The target is HMPREF1052_1112, a UPF0250 protein from Pasteurellaceae. Its site spans a β-sheet and neighbouring helices, mixing positively charged side chains with hydrophobic patches. The binder is a 67-residue minibinder.

Target sequence: MATEQDFEKLKEVMEFPAKMTFKVAGINREGLAADLVAVVQQYLKGDYTPRETKSSKGTYNSVSIDIVAENFDQVETLYKELAKVDGVKLVI

Starting binder sequence: DESLFDDLIFLFVEVIEAAEKGDEKSKKSIKKSVDKLMKAVKAAGEQGEVDEPTVLFFILKILKFLN

This is the structural model for those sequences.
Amino acid sequence: MATEQDFEKLKEVMEFPAKMTFKVAGINREGLAADLVAVVQQYLKGDYTPRETKSSKGTYNSVSIDIVAENFDQVETLYKELAKVDGVKLVI
Amino acid sequence: DESLFDDLIFLFVEVIEAAEKGDEKSKKSIKKSVDKLMKAVKAAGEQGEVDEPTVLFFILKILKFLN
Repeated sequence: MATEQDFEKLKEVMEFPAKMTFKVAGINREGLAADLVAVVQQYLKGDYTPRETKSSKGTYNSVSIDIVAENFDQVETLYKELAKVDGVKLVI
Repeated sequence: DESLFDDLIFLFVEVIEAAEKGDEKSKKSIKKSVDKLMKAVKAAGEQGEVDEPTVLFFILKILKFLN
């Protein structure tokens, strides 16, 4: 999970509105991508088409979600909330 | 290619999982994997394969992991 210092550094280099991709790695389970999209929808209304990649052994799934963030508070909130979804191991 | 960057994310997940187990045999392998991971993430950023904020955040997470 990112620390407050990590968020401060990221905030310094970002300009808004920002097109960005959240990459979320988690266990390969049914509903992972849908659960992640639901979290994004809570904070950023829109239509999202997640992209999925399986690890070579199929243990993990990487779910990529493109957003347009209007401010850094949205970015920070999504990093924190996406990390709470069941089965998530890493949010980048 | 996005799928190649996803492979780096999976490598980092594997590294984190290995470190959590605390296996002494894994410590040397973890350090080697982290070095490889850092080089690859920086290269992906230089080639423009992913957003600069994504690359920075990935590097920050790797550095935090090492700390």

Every structure and outcome here is computed, and none is measured. Each candidate mutates the binder and is compared with the parent sequence, the best design so far.

## Candidate 1

What is the expected effect of Thr54→Leu and Leu56→Met on binding?

Prediction: Much weaker binding. In binder helix 3, Leu56 rests against target Leu10 and Val13, whereas the more flexible methionine finds no lasting partner. Position 54 only grazes the target either way, and binder Phe57 loses target Ala2 and Phe7, suggesting looser hydrophobic packing.

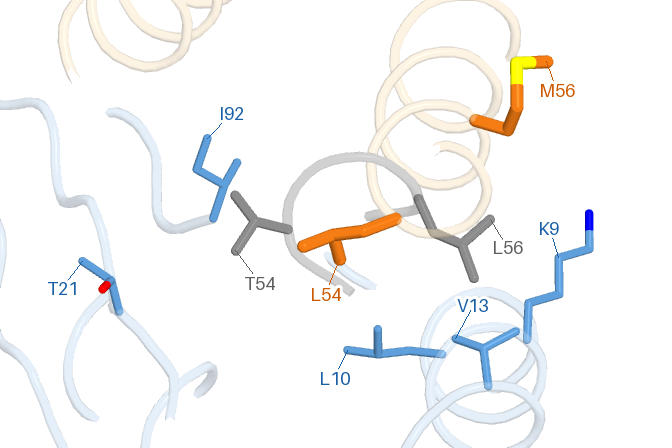
Leu56→Met and Thr54→Leu, with old side chains gray, new ones orange, and target residues including Leu10, Val13 and Thr21 blue. Dashes in these pictures mark polar contacts in a single prediction; the text goes by what most predictions agree on, which may be fewer bonds.

## Candidate 2

In brief, what is the effect of Asp6→Glu, Glu17→Tyr and Lys61→His?

Prediction: Strongly negative. The longer binder Glu6 keeps the salt bridge to target Lys23 but loses the hydrogen bond to target Thr53. Uncharged binder Tyr17 gives up a salt bridge to target Lys89. New links from binder Glu20 to that lysine and binder His61 to target Met1 apparently cannot compensate.

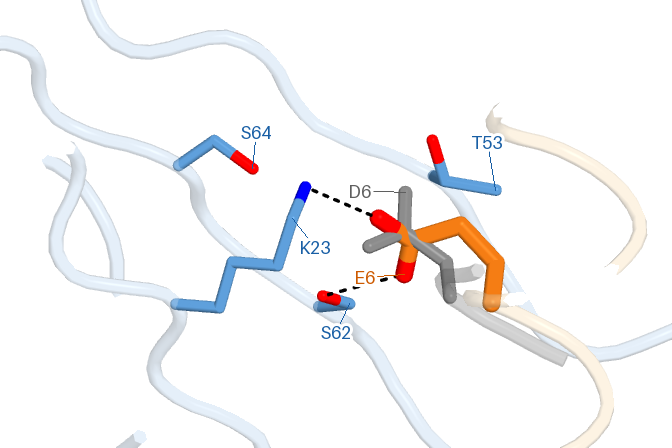
Asp6→Glu beside target Lys23, Thr53 and Ser62.

## Candidate 3

Do Glu2→Arg and Phe10→Pro damage the interface?

Prediction: Yes, binding likely suffers greatly. No reliable bound structure emerges. Arginine reverses a charge that pairs with target Lys23 and Arg51, while proline removes a well-packed ring and probably distorts binder helix 1.

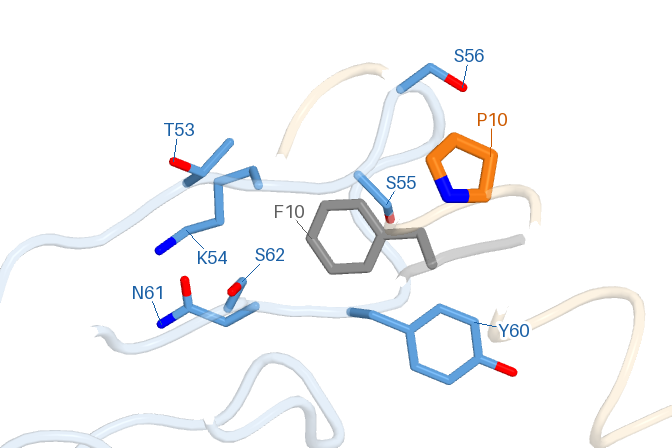
Phe10→Pro overlaid on the parent's pose, near target Thr53, Ser55 and Tyr60.

## Candidate 4

Which way does binding move with Phe10→Asn and Val13→Leu?

Prediction: Sharply downward. The binder's placement becomes uncertain. Both original residues lie against target Tyr60, so a small polar asparagine may cover this surface poorly, though the larger leucine could also contribute.

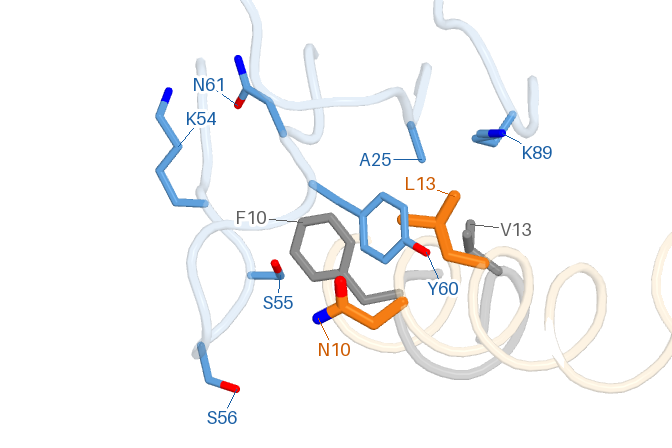
Phe10→Asn and Val13→Leu overlaid on the parent's pose, near target Tyr60 and Lys89.

## Candidate 5

Is it correct that Glu2→Leu with Phe57→Tyr outperforms the parent sequence?

Prediction: No, it falls far short. With no dependable pose, only the old contacts offer clues. Leucine cannot form salt bridges to target Lys23 and Arg51, and tyrosine adds a hydroxyl that may sit poorly among target Phe7, Leu10 and Ile92.

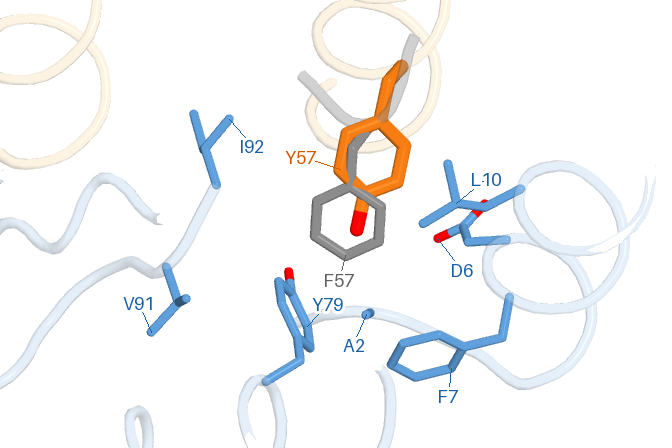
Phe57→Tyr with target Phe7, Leu10, Tyr79 and Ile92.

## Candidate 6

What should we expect from Glu2→Ser, Ile9→Leu and Thr54→Ser?

Prediction: Weaker binding. Binder Leu9 keeps target Lys23 and adds target Ala25, Leu90 and Ile92, while position 54 stays peripheral. The salt bridges at binder position 2 disappear, which may outweigh the extra packing.

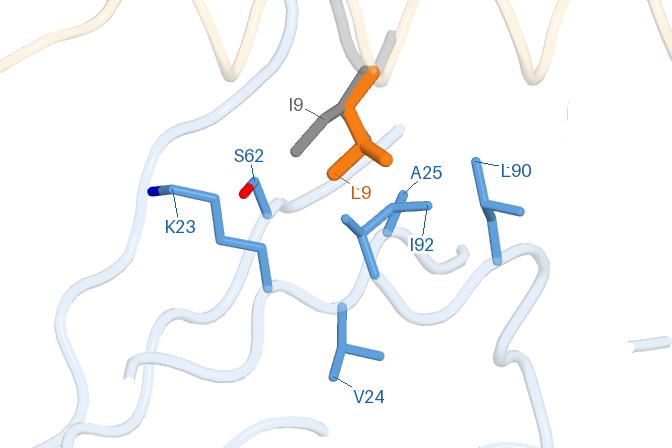
Ile9→Leu near target Lys23, Ala25, Leu90 and Ile92.

## Candidate 7

Briefly, what effect do Ile9→Leu, Glu17→Lys and Asp51→Ala have?

Prediction: Very negative. The complex cannot be modelled with confidence. Lysine plausibly turns attraction to target Lys89 into repulsion, and alanine's side chain cannot hydrogen-bond to the backbone of target Thr21 as aspartate does.

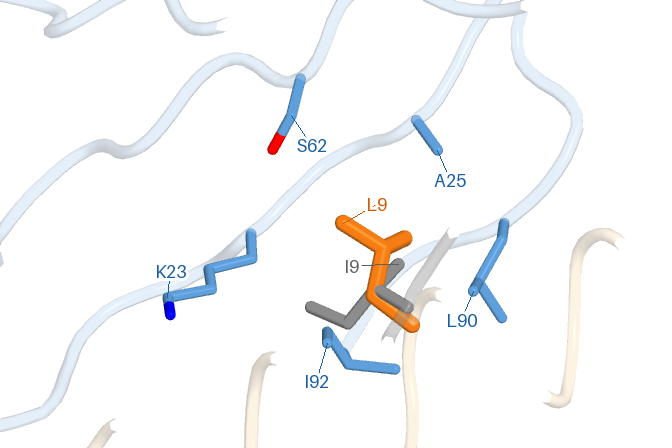
Ile9→Leu beside target Lys23, Ser62 and Leu90.

## Candidate 8

Do Val13→Ile and Lys61→Asn harm the interface?

Prediction: No, binding likely benefits. The slightly larger isoleucine retains target Tyr60, Lys89 and Leu90 and also reaches target Ala25. Asparagine keeps target Ile92 but loses target Leu90. Fuller packing or less positive charge near a lysine-rich site could explain the gain. Both mutations enter the parent sequence.

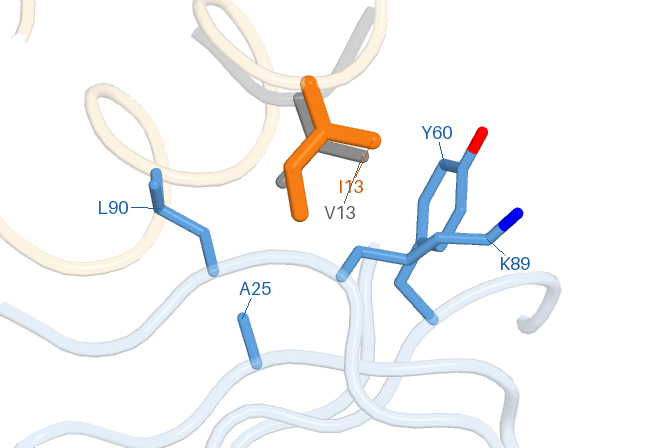
Val13→Ile among target Ala25, Tyr60, Lys89 and Leu90.

## Candidate 9

In which direction do Glu52→Pro and Phe57→Met move binding?

Prediction: It stays about flat. Proline removes only a glancing contact with target Val13. Methionine keeps target Tyr79 and Ile92 but loses target Ala2, Phe7 and Leu10, suggesting that the ring is dispensable. The parent sequence stands.

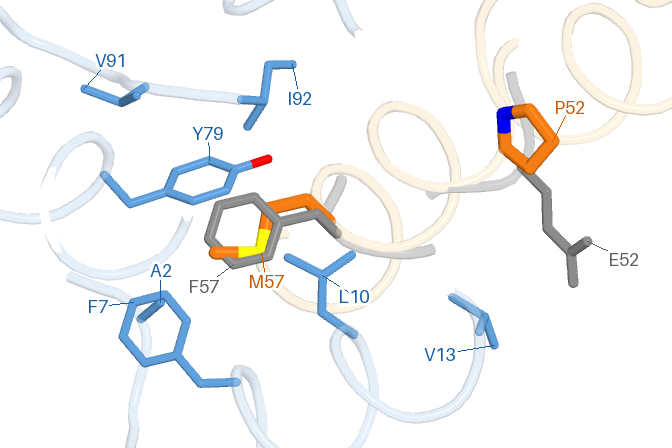
Phe57→Met and Glu52→Pro with target Val13, Tyr79 and Ile92.

## Candidate 10

Does the candidate with Glu2→Arg, Leu56→Trp and Phe58→Ala outperform the parent sequence?

Prediction: No, it does far worse. Arginine abandons target Lys23 and Arg51 for target Thr53, Ser55 and Ser56, consistent with charge repulsion. Bulky tryptophan trades target Val13 for Leu10, and alanine offers target Ile92 less surface, so the blame may be shared.

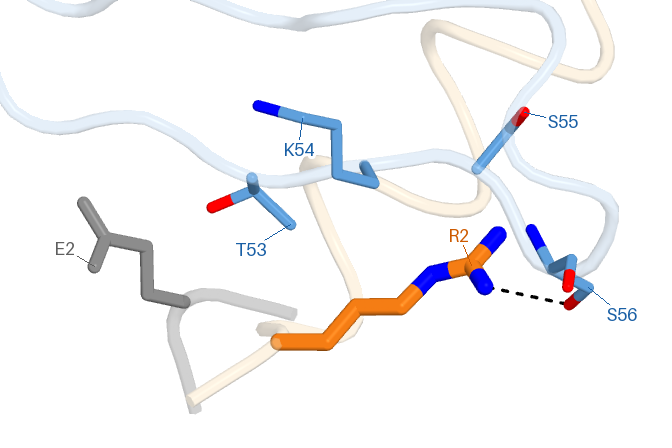
Glu2→Arg near target Thr53, Ser55 and Ser56, with the parent overlaid on the new pose.

## Candidate 11

How are Phe10→Leu and Phe57→Met expected to affect binding?

Prediction: They enhance it. Leucine covers the same target residues as the ring, Thr53 to Ser55 and Tyr60 to Ser62, while methionine again keeps only target Tyr79 and Ile92. Binder Glu14 now meets target Tyr60, and hydrogen bonds are both gained and lost, so the contacts give no clear cause. Both mutations carry forward.

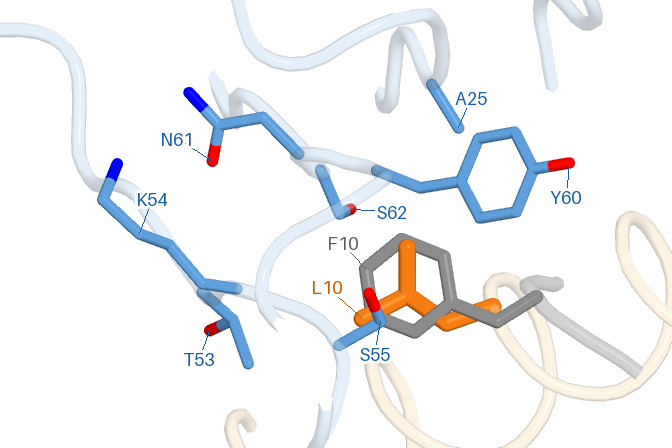
Phe10→Leu against target Thr53, Ser55, Tyr60 and Ser62.

## Candidate 12

In short, what is the effect of Leu10→Arg, Asp51→Ala and Phe58→Tyr?

Prediction: Strongly negative. No trustworthy pose results. Arginine puts charge at a closely packed position, alanine removes the hydrogen bond to target Thr21, and tyrosine adds polarity near target Ile92. Any of these could be costly.

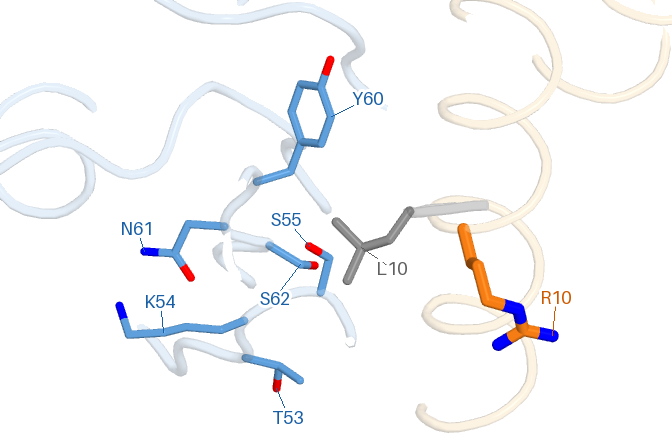
Leu10→Arg near target Thr53, Lys54 and Tyr60.

## Candidate 13

Do Asp51→Asn and Leu56→Phe damage the interface?

Prediction: Yes, binding likely suffers. Asparagine merely brushes target Thr21, where aspartate bonds to the backbone. Phenylalanine keeps target Lys9 and Leu10 but loses target Val13, and binder Leu60 leaves that lysine, hinting that the ring fits awkwardly.

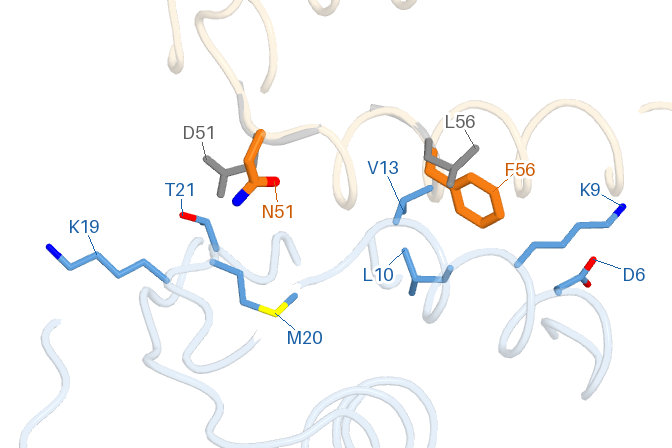
Leu56→Phe and Asp51→Asn with target Lys9, Leu10, Val13 and Thr21.

## Candidate 14

Where does binding go with Asp51→Glu and Pro53→Gln?

Prediction: Essentially nowhere. Glutamine touches target Met14 as proline does. Glutamate loses the hydrogen bond to target Thr21, so that bond appears nonessential. Neither mutation is kept here.

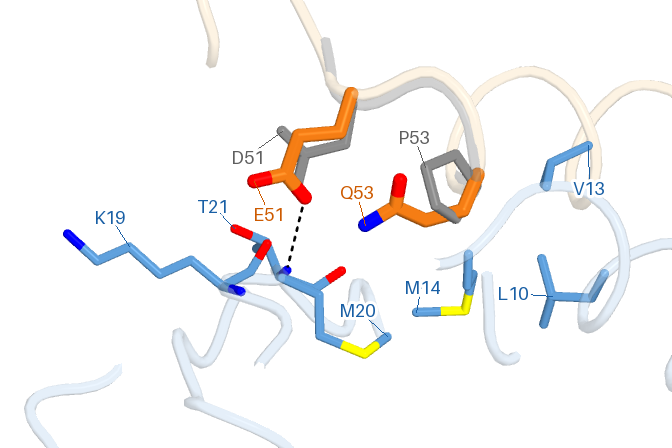
Pro53→Gln and Asp51→Glu near target Met14, Met20 and Thr21.

## Candidate 15

Is it correct that Ile13→Val, Pro53→Gln and Thr54→Leu together outperform the parent sequence?

Prediction: Yes, they outperform it. Binder position 53 moves from target Met14 to target Leu10 and Met20, and its new amide hydrogen-bonds to target Tyr79 and the backbone of target Thr21, which binder Asp51 releases. Leucine keeps target Lys23 and adds target Thr21 and Ile92, while valine exchanges target Ala25 for Leu90.

The glutamine and leucine each appear in earlier candidates that bring no gain, so their value may depend on their neighbours. All three mutations carry forward.

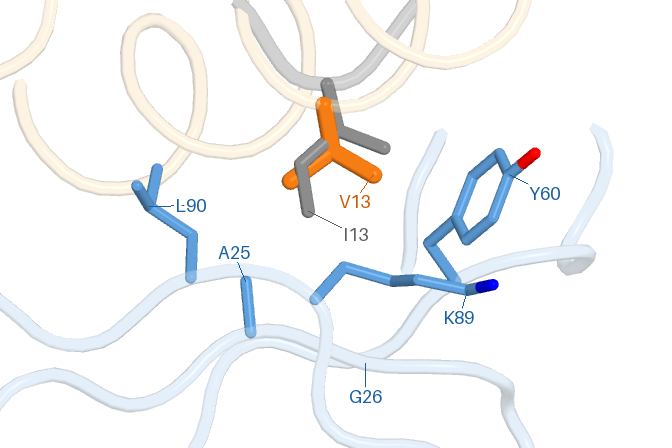
Ile13→Val among target Ala25, Tyr60, Lys89 and Leu90.

## Candidate 16

What is the expected effect of Phe5→Tyr and Asp51→Trp?

Prediction: Greatly diminished binding. The bound arrangement is uncertain. Tyrosine adds a hydroxyl to a ring lying along target Lys23, and tryptophan may crowd target Lys19 to Thr21, a stretch that aspartate only skims.

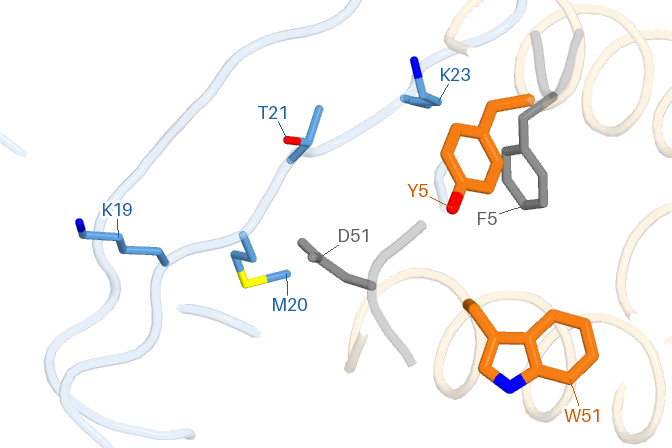
Phe5→Tyr and Asp51→Trp with target Lys19, Met20, Thr21 and Lys23.

## Candidate 17

Briefly, what effect do Asp7→Phe, Ile9→Phe and Lys64→Arg have?

Prediction: Very negative. Binder Phe7 finds no stable partner, and arginine preserves lysine's bonds to target Thr3 and Asp6. Binder Phe9 spreads from target Lys23 across the sheet, while binder Leu10 and Glu17 lose packing against target Lys54 and Lys89, respectively. The ring may be wedging helix 1 out of position despite its added contacts.

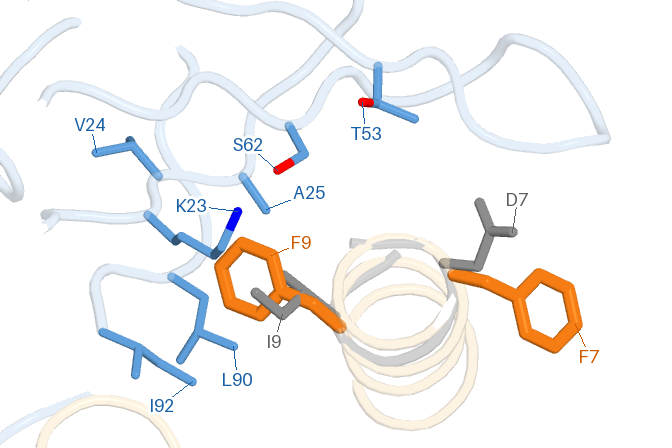
Ile9→Phe and Asp7→Phe near target Lys23, Ala25, Thr53 and Leu90.

## The resulting design

Candidate 15 is best overall, with far better predicted binding than the start and a confidently modelled interface. It carries Phe10→Leu, Pro53→Gln, Thr54→Leu, Phe57→Met and Lys61→Asn.

Final binder sequence: DESLFDDLILLFVEVIEAAEKGDEKSKKSIKKSVDKLMKAVKAAGEQGEVDEQLVLMFILNILKFLN

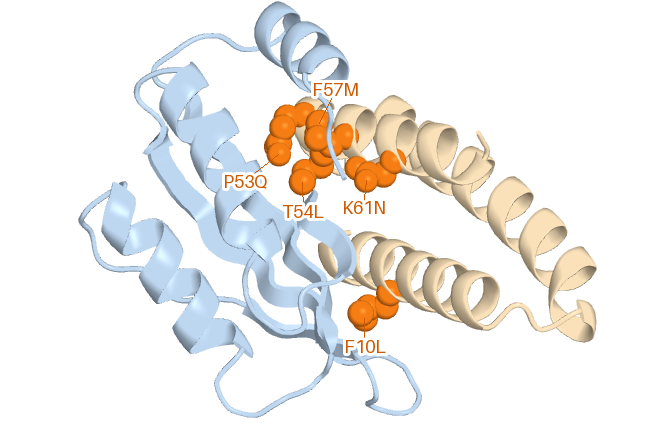
The final complex, with the target pale blue, the binder pale orange, and side chains that differ from the start as orange spheres.

On binder helix 1, the predictions favor acids facing the target's positive charges: Glu2 for target Lys23 and Arg51, Asp6 for target Lys23, and Glu17 for target Lys89. Between them, binder Phe5, Ile9, Leu10, Phe12 and Val13 form a hydrophobic face against the sheet, with isoleucine also acceptable at position 13.

On binder helix 3, they favor Gln53 for hydrogen bonding, alongside hydrophobic Leu54, Leu56, Met57 and Phe58 around target Leu10, Tyr79 and Ile92. Binder Leu60 and Asn61 add packing, and binder Lys64 pairs with target Asp6.

Because the mutations come in groups, the cautions are inferences. The predictions favor avoiding loss of the acids at binder positions 2 and 17, proline or polar side chains at 10, large rings at 9 and 51, and replacement of the leucine at 56.